A tryptophan, the only one in the target, sits in a patch of helices and loops lined with acidic side chains and tyrosines. That patch is the binding site on a bacterial Toprim domain-containing protein, and the binder is a 64-residue helical minibinder. All structures and outcomes here come from computation, not from experiment.

Target: MAIVNKVIIVEGKSDKKRVQQVIAEPVNIICTHGTMSIDKLDDMIESLYDKQVFVLADSDDEGDRIRNWFKRYLSESEHIFIDKTYCQVANCPKQYLAHVLSKHGFTCKKETPLLPNINNERLVLVNE

Starting binder: NQRRRDMKRYIFQRRFLAITAAEYRQAARDGDPKAMREALRLYLRSLGRFIAHLAEVARRRAAQ

Predicted structure:
């Protein structure tokens, strides 16, 4: 049985799917499905006290509510922010999301750069 | 190991109880009955888990 110590919190199934398309390591991805009940959030945090938790919520009011819950009741959690131009995690290009997640220590699937440059870390959307 | 996980759970649950108790007291000072009900609900749920955890640890140690 593999033990998964990293957990990413996202809002919806489309966000989860986008992260799954990018991540190349074992990770548990939990969806809050927008506004979770207080009871469900409480139950979720009870399962997370010994995990490395990353909150990757949309840049909107519901995302802020989720962030504030984790800041209050699981202050150890790390918060990942996407460029507000995209608004939602599901709308992020895979290459951009891979770059952001890599900065937070995740192993991500290999990406093909649009402009080959030895020291260029900027990710460009590549149509597959 | 189990002993380390038991301690982490204890520390987390104790902290959660303290936070929700403080939130209840703040909601009472604010005169906000909705916030009082939510804080109380979280506190009581966590208290139940805390007591169950302590009982489980005690039971395991008695079986050794």
């Amino acid at each position: 049985m593999a033990i998964v110590n990293k957990v990413i919190i996202v809002e919806g199934k489309s966000d989860k799917k986008r992260v799954q398309q990018v991540i190349a390591e074992p990770v548990n991805i939990i969806c809050t499905h927008g506004t979770m009940s207080i009871d469900k959030l409480d139950d979720m945090i009870e399962s997370l006290y010994d995990k490395q938790v990353f909150v990757l919520a949309d840049s909107d009011d519901e995302g802020d509510r989720i962030r504030n819950w984790f800041k209050r009741y699981l202050s150890e959690s790390e918060h990942i922010f996407i460029d507000k131009t995209y608004c939602q995690v599901a709308n992020c290009p895979k290459q951009y999301l891979a770059h952001v997640l890599s900065k937070h220590g995740f192993t991500c699937k290999k990406e093909t750069p649009l402009l080959p440059n030895i020291n260029n870390e900027r990710l460009v959307l590549v149509n597959e | 190991n189990q002993r380390r996980r038991d301690m982490k759970r204890y520390i987390f649950q104790r902290r959660f109880l303290a936070i929700t108790a403080a939130e209840y007291r703040q909601a009472a000072r604010d005169g906000d009955p909705k916030a009082m009900r939510e804080a109380l609900r979280l506190y009581l749920r966590s208290l139940g888990r805390f007591i169950a955890h302590l009982a489980e640890v005690a039971r395991r140690r008695a079986a050794q």

The binder's first helix faces target residues I45, E46, Y49, R72, Y73, L74 and E76. Its second faces target I38, W69 and the acids D39, D42, D43 and E46. Every edit is to the binder, and each mutant is compared with the working design, the best one so far.

Q: Does R41H bind the target better or worse than the starting design?

A: Far better, by prediction. On the second helix, the arginine's salt bridge to target D39 becomes a histidine hydrogen bond to the same residue. A compact ring may fit here more easily, but that contact hardly explains so large a gain. This mutant becomes the working design.

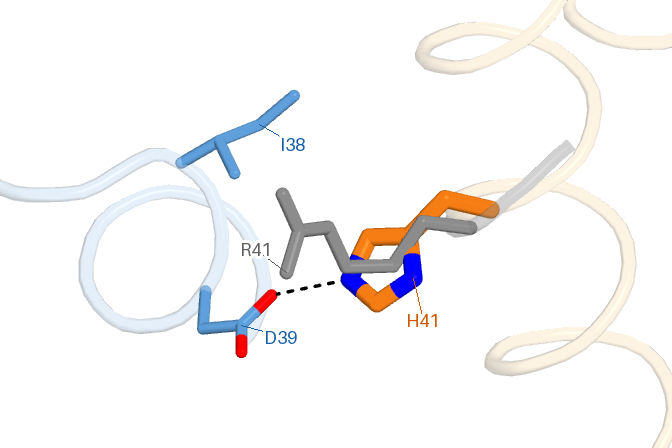
R41H beside target I38 and D39, with the old side chain gray, the new one orange and target residues blue. Throughout, dashed lines are the polar contacts of just the one model drawn; the description keeps to bonds found in a majority of the models.

Q: What happens to binding with F12Y and I19Y?

A: Predicted binding falls sharply, and the mutant cannot be placed reliably on the target. Binder F12 lay against target I45, E46, Y49 and L74, and binder I19 against target Y73. An added hydroxyl or extra bulk could disturb either first-helix contact.

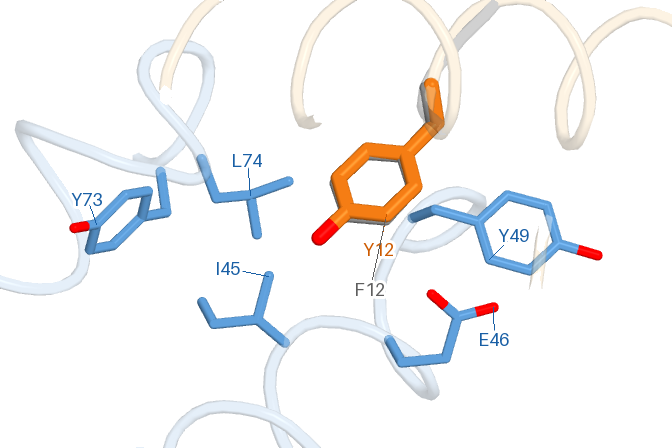
F12Y overlaid on the earlier pose, with target I45, E46, Y49, Y73 and L74.

Q: Would R9K with F16N hurt binding?

A: No, it should help. Binder K9 still rests on target Y49 but lacks the arginine's salt bridge to E46. Binder N16 only grazes target Y73, where the phenylalanine packed, and binder K8 gains contact with target D50. These contacts do not clearly explain the gain, but both edits join the working design.

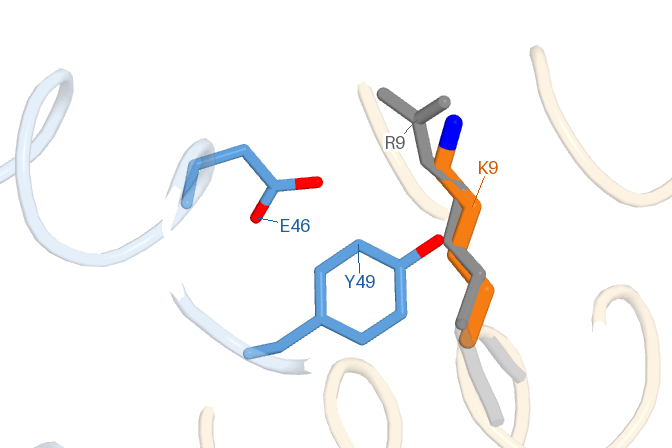
R9K with target E46 and Y49.

Q: Do I11L and N16Q make a weaker binder?

A: Not weaker; stronger, in the prediction. Position 11 has no lasting target contact before or after. Glutamine, one carbon longer than asparagine, now hydrogen-bonds to the backbone of target Y73. That reach is a plausible cause, though neither edit is tested alone. Both are carried forward.

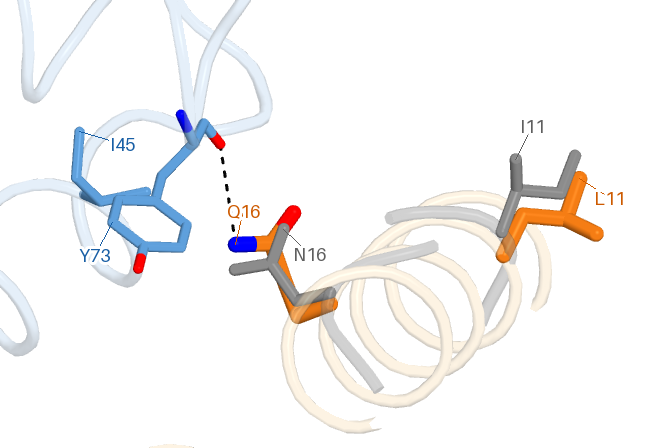
N16Q and I11L with target I45 and Y73.

Q: Is the mutant with L42I and R45S better or worse than the working design?

A: Far worse by prediction, with no dependable bound arrangement. Binder L42 packed against target D42 and W69. Binder R45 formed salt bridges with target D39, D42 and D43 and a hydrogen bond to the D39 backbone. Serine lacks that length and charge, and isoleucine's different branching may also matter.

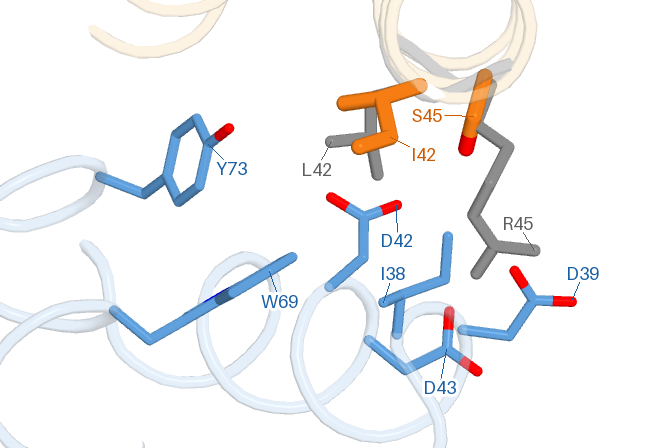
R45S and L42I overlaid on the earlier pose, with target I38, D39, D42, D43, W69 and Y73.

Q: What does F12M do to binding?

A: Binding is expected to decrease greatly. Methionine keeps contact with target E46 and Y49 but loses I45, and binder E23 stops packing on target Y73. A flexible chain apparently fills this spot less well than a flat, nonpolar ring.

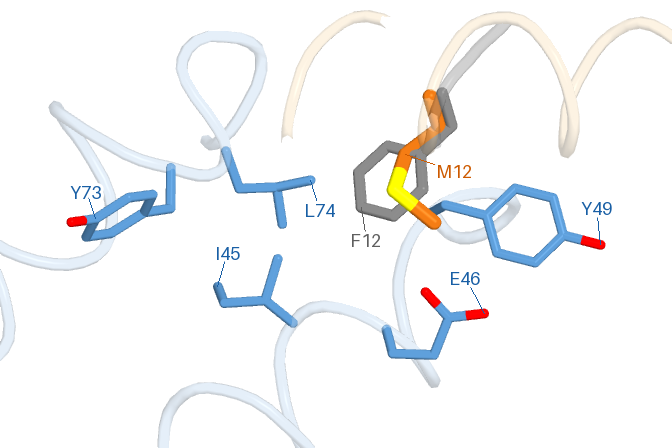
F12M with target I45, E46, Y49, Y73 and L74.

Q: Would F12E with R49Y hurt?

A: Yes, it is predicted to hurt badly, leaving the binder's position uncertain. Glutamate puts a negative charge where the ring met target I45, E46 and Y49. Tyrosine cannot replace binder R49's salt bridges to target D42, D43 and E46. Either change could be responsible.

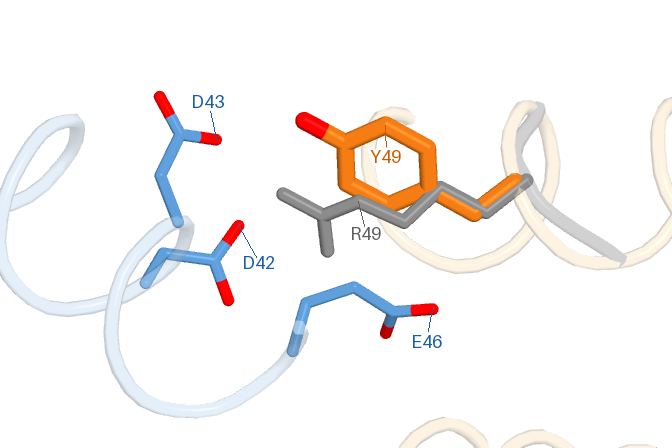
R49Y overlaid on the earlier pose, with target D42, D43 and E46.

Q: Do R45N and R49N weaken the binder?

A: Yes, the mutant is modelled as much weaker, with no reliable fit to the target. The two arginines together engaged target D39, D42, D43 and E46. Short, neutral asparagines probably leave that acidic stretch without charged partners.

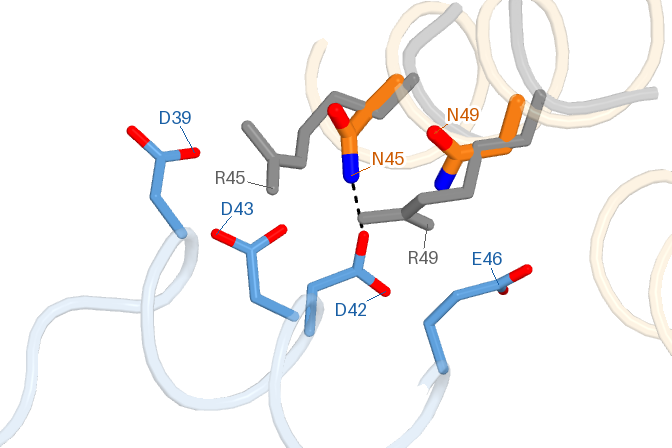
R45N and R49N with target D39, D42, D43 and E46.

Q: Does I19W with E23I bind better or worse?

A: Worse; computed binding drops steeply. Binder W19 keeps the packing on target Y73 and adds a hydrogen bond to the R72 backbone. Binder I23 touches both residues but loses the glutamate's salt bridge to R72 and hydrogen bond to Y73. Those losses may outweigh the new bond, though the tryptophan's bulk could contribute.

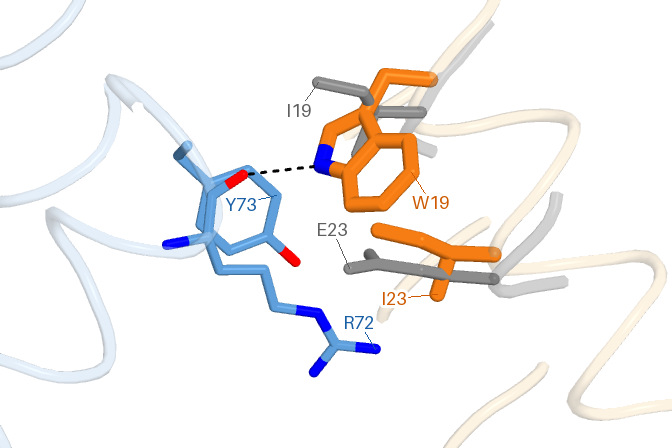
E23I and I19W with target R72 and Y73.

Q: What happens on introducing K9W?

A: Predicted binding decreases. Tryptophan packs on target Y49, as lysine did, and adds a hydrogen bond to target E46. However, E46 loses its hydrogen bond with binder Q13 and its salt bridge with binder R49. The new bond seems to cost more than it brings.

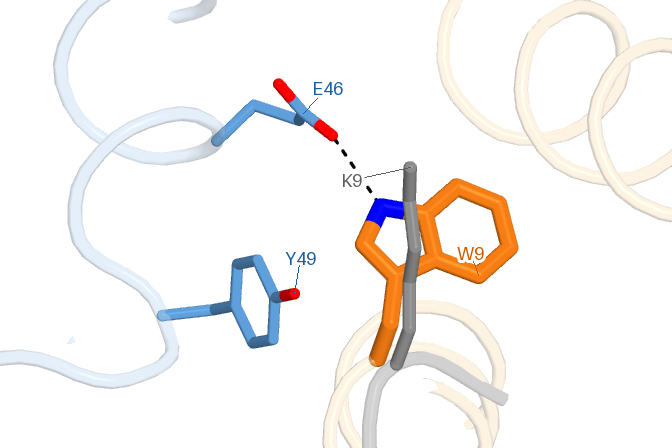
K9W with target E46 and Y49.

Q: Would L42A hurt how the binder sticks?

A: Yes, severely in the model, which finds no trustworthy placement. Alanine is presumably too small to cover target D42 and W69 as leucine did. Made alone, this edit shows how much the prediction depends on that side chain.

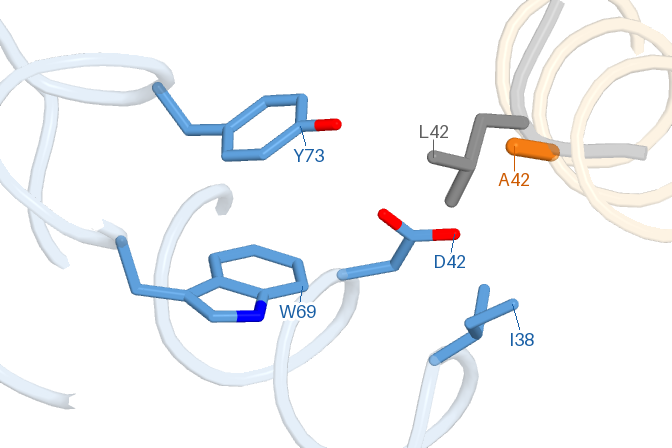
L42A with target I38, D42, W69 and Y73.

Q: Is the binder weaker with K9M and Q16D?

A: Yes, far weaker by prediction, and how it would sit is unclear. Methionine removes the charge from a position that rested on target Y49. Aspartate is shorter than glutamine and has no side-chain hydrogen to donate to the target Y73 backbone. Their separate effects are unknown.

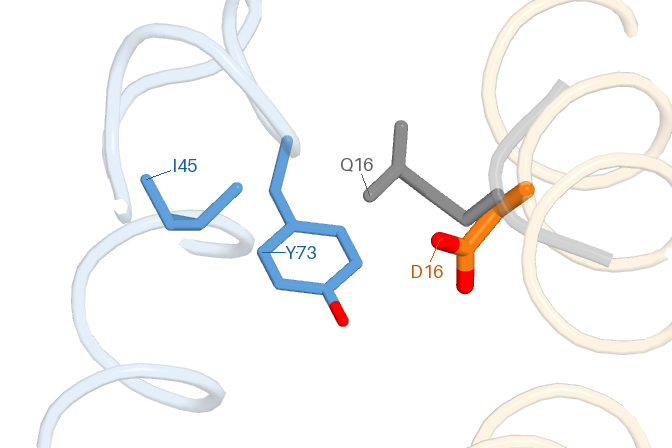
Q16D overlaid on the earlier pose, with target I45 and Y73.

Q: Is E38D better or worse than the working design?

A: Neither; it is predicted to be about the same. The shorter acid still packs on target I38, although binder H41 loses its own contact with that residue. This second-helix position seems to accept either length. The working design keeps E38.

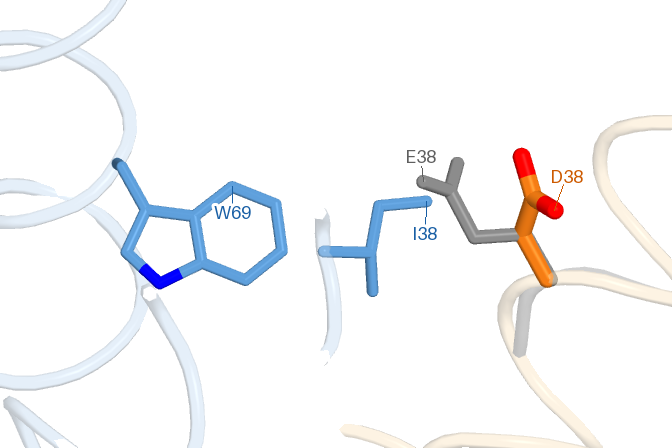
E38D with target I38 and W69.

Q: What happens to binding with K8I and S46A?

A: Modelled binding stays roughly where it is. Binder I8 keeps the lysine's contact with target Y49 but not D50, and binder position 46 has no consistent target contact either way. The D50 contact therefore looks dispensable. Neither edit is kept.

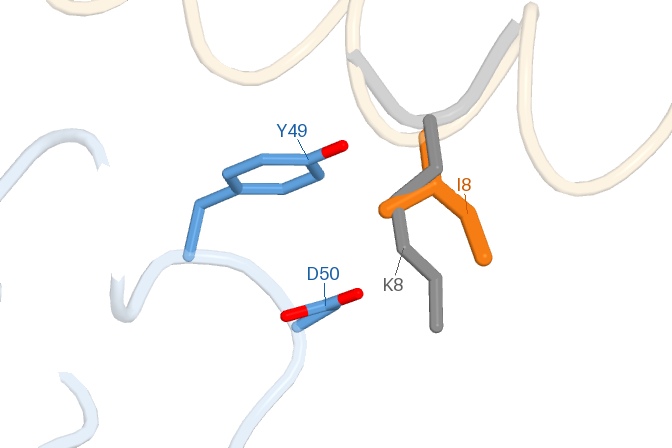
K8I with target Y49 and D50.

Q: Would K9A with E23L hurt?

A: Yes, a great deal, by prediction. Alanine still touches target Y49, and leucine touches target R72 and Y73, but the glutamate's salt bridge and hydrogen bond are gone. Binder Q16 also loses its bond to the Y73 backbone, and binder H41 its contact with target I38. As with E23I, packing seems a poor substitute for polar bonds, though K9A may share the cost.

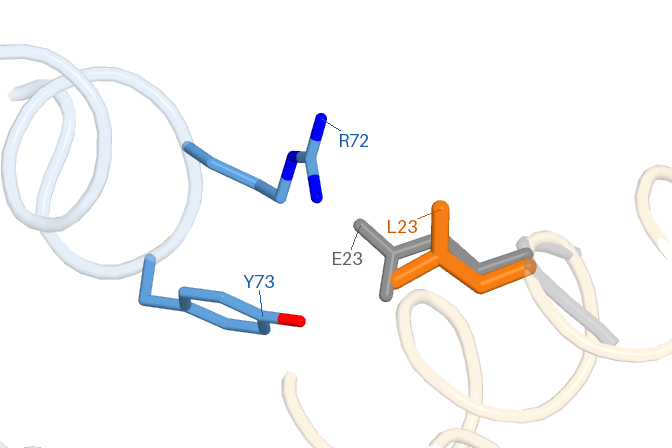
E23L with target R72 and Y73.

Q: Do F12I and I19Y make a weaker binder?

A: Yes, a much weaker one in the model, with no convincing bound position. Branched isoleucine may fail to span target I45, E46 and Y49 as the ring did, and tyrosine may crowd target Y73. I19Y also appeared alongside F12Y, so its own effect is unresolved.

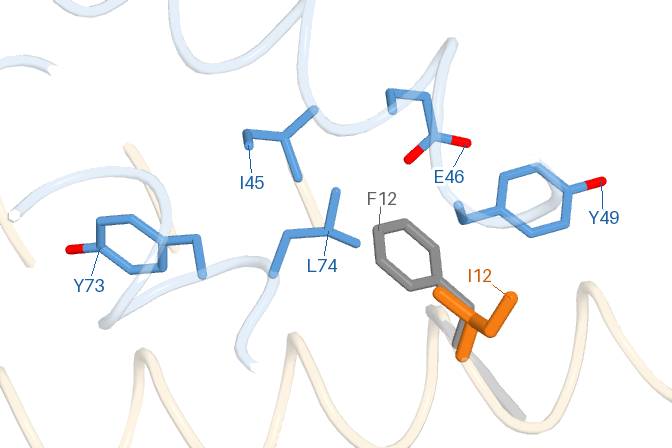
F12I overlaid on the earlier pose, with target I45, E46, Y49, Y73 and L74.

Q: Does R45Y bind better or worse?

A: Far worse in the prediction, which cannot settle on a complex. Tyrosine is large and can hydrogen-bond, but it cannot form the arginine's salt bridges to target D39, D42 and D43. Size without positive charge seems insufficient here.

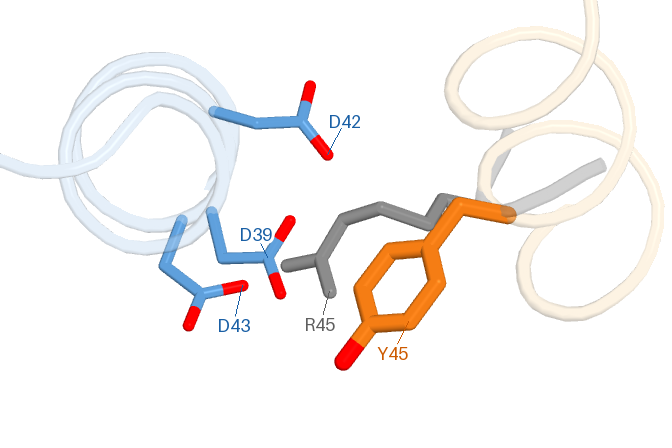
R45Y overlaid on the earlier pose, with target D39, D42 and D43.

Q: What does introducing R49S do?

A: Computed binding decreases markedly. Serine hydrogen-bonds to target E46, but the salt bridges to D42, D43 and E46 vanish, and binder R45 loses its bond to the target D39 backbone. A small neutral group apparently cannot stand in for a long cation among these acids.

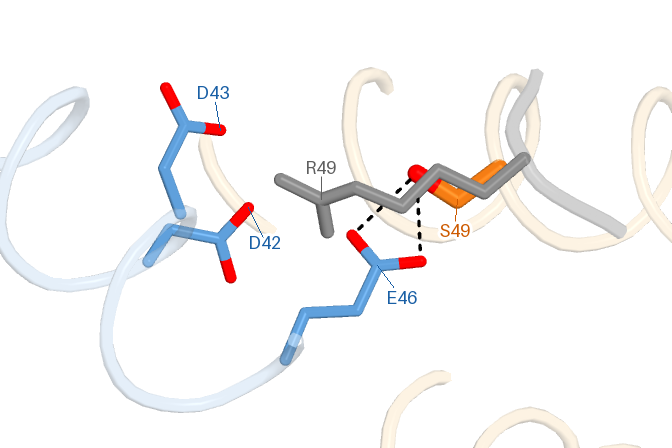
R49S with target D42, D43 and E46.

Q: Would L42F with R45E hurt?

A: Yes, it is expected to hurt greatly, and no credible binding arrangement emerges. Glutamate reverses the charge facing target D39, D42 and D43, probably turning attraction into repulsion. Phenylalanine may also be too bulky for the leucine's place against target D42 and W69.

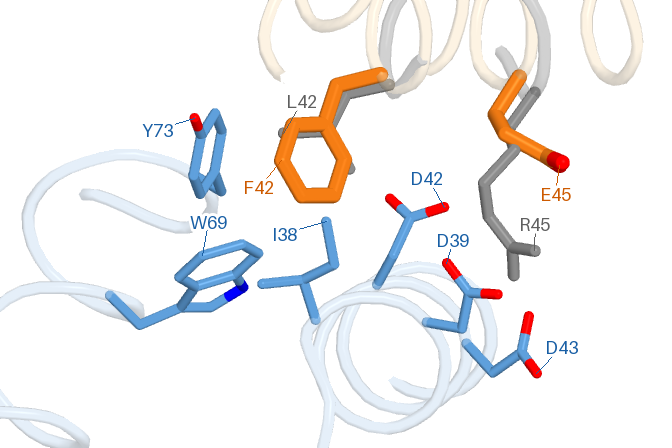
R45E and L42F overlaid on the earlier pose, with target I38, D39, D42, D43, W69 and Y73.

The best design overall carries R9K, I11L, F16Q (by way of asparagine) and R41H. It is predicted to bind far better than the start, with a confidently modelled interface.

Final binder: NQRRRDMKKYLFQRRQLAITAAEYRQAARDGDPKAMREALHLYLRSLGRFIAHLAEVARRRAAQ

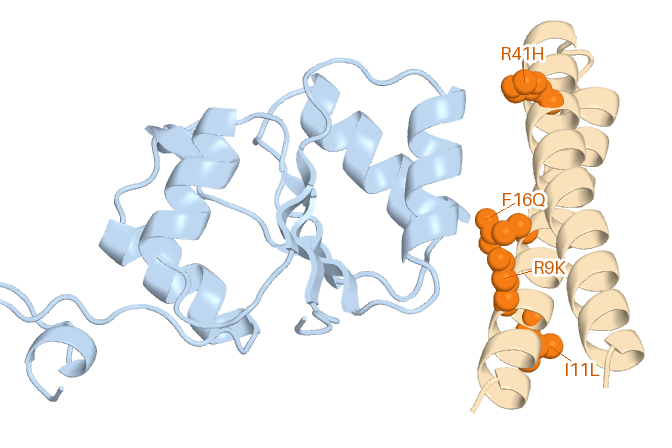
The final complex, with the target pale blue, the binder pale orange and side chains that differ from the start as orange spheres.

On the binder's second helix, the predictions favor long, positive side chains at 45 and 49, where arginines meet target D39, D42, D43 and E46. They favor leucine at 42 against target W69, and histidine over arginine at 41 beside target D39. On the first helix, they favor phenylalanine at 12 against target I45, E46 and Y49. Less certainly, because these edits came in pairs, they favor glutamine at 16 reaching the target Y73 backbone, isoleucine at 19 on Y73, and glutamate at 23 bonding with target R72 and Y73.

Binder positions 8, 38 and 46 appear to tolerate the changes tried. The predictions argue against removing or reversing the charge at 45 or 49, shrinking 42, replacing the ring at 12, or putting tryptophan in place of lysine at 9. Nonpolar side chains at 23 are probably best avoided too.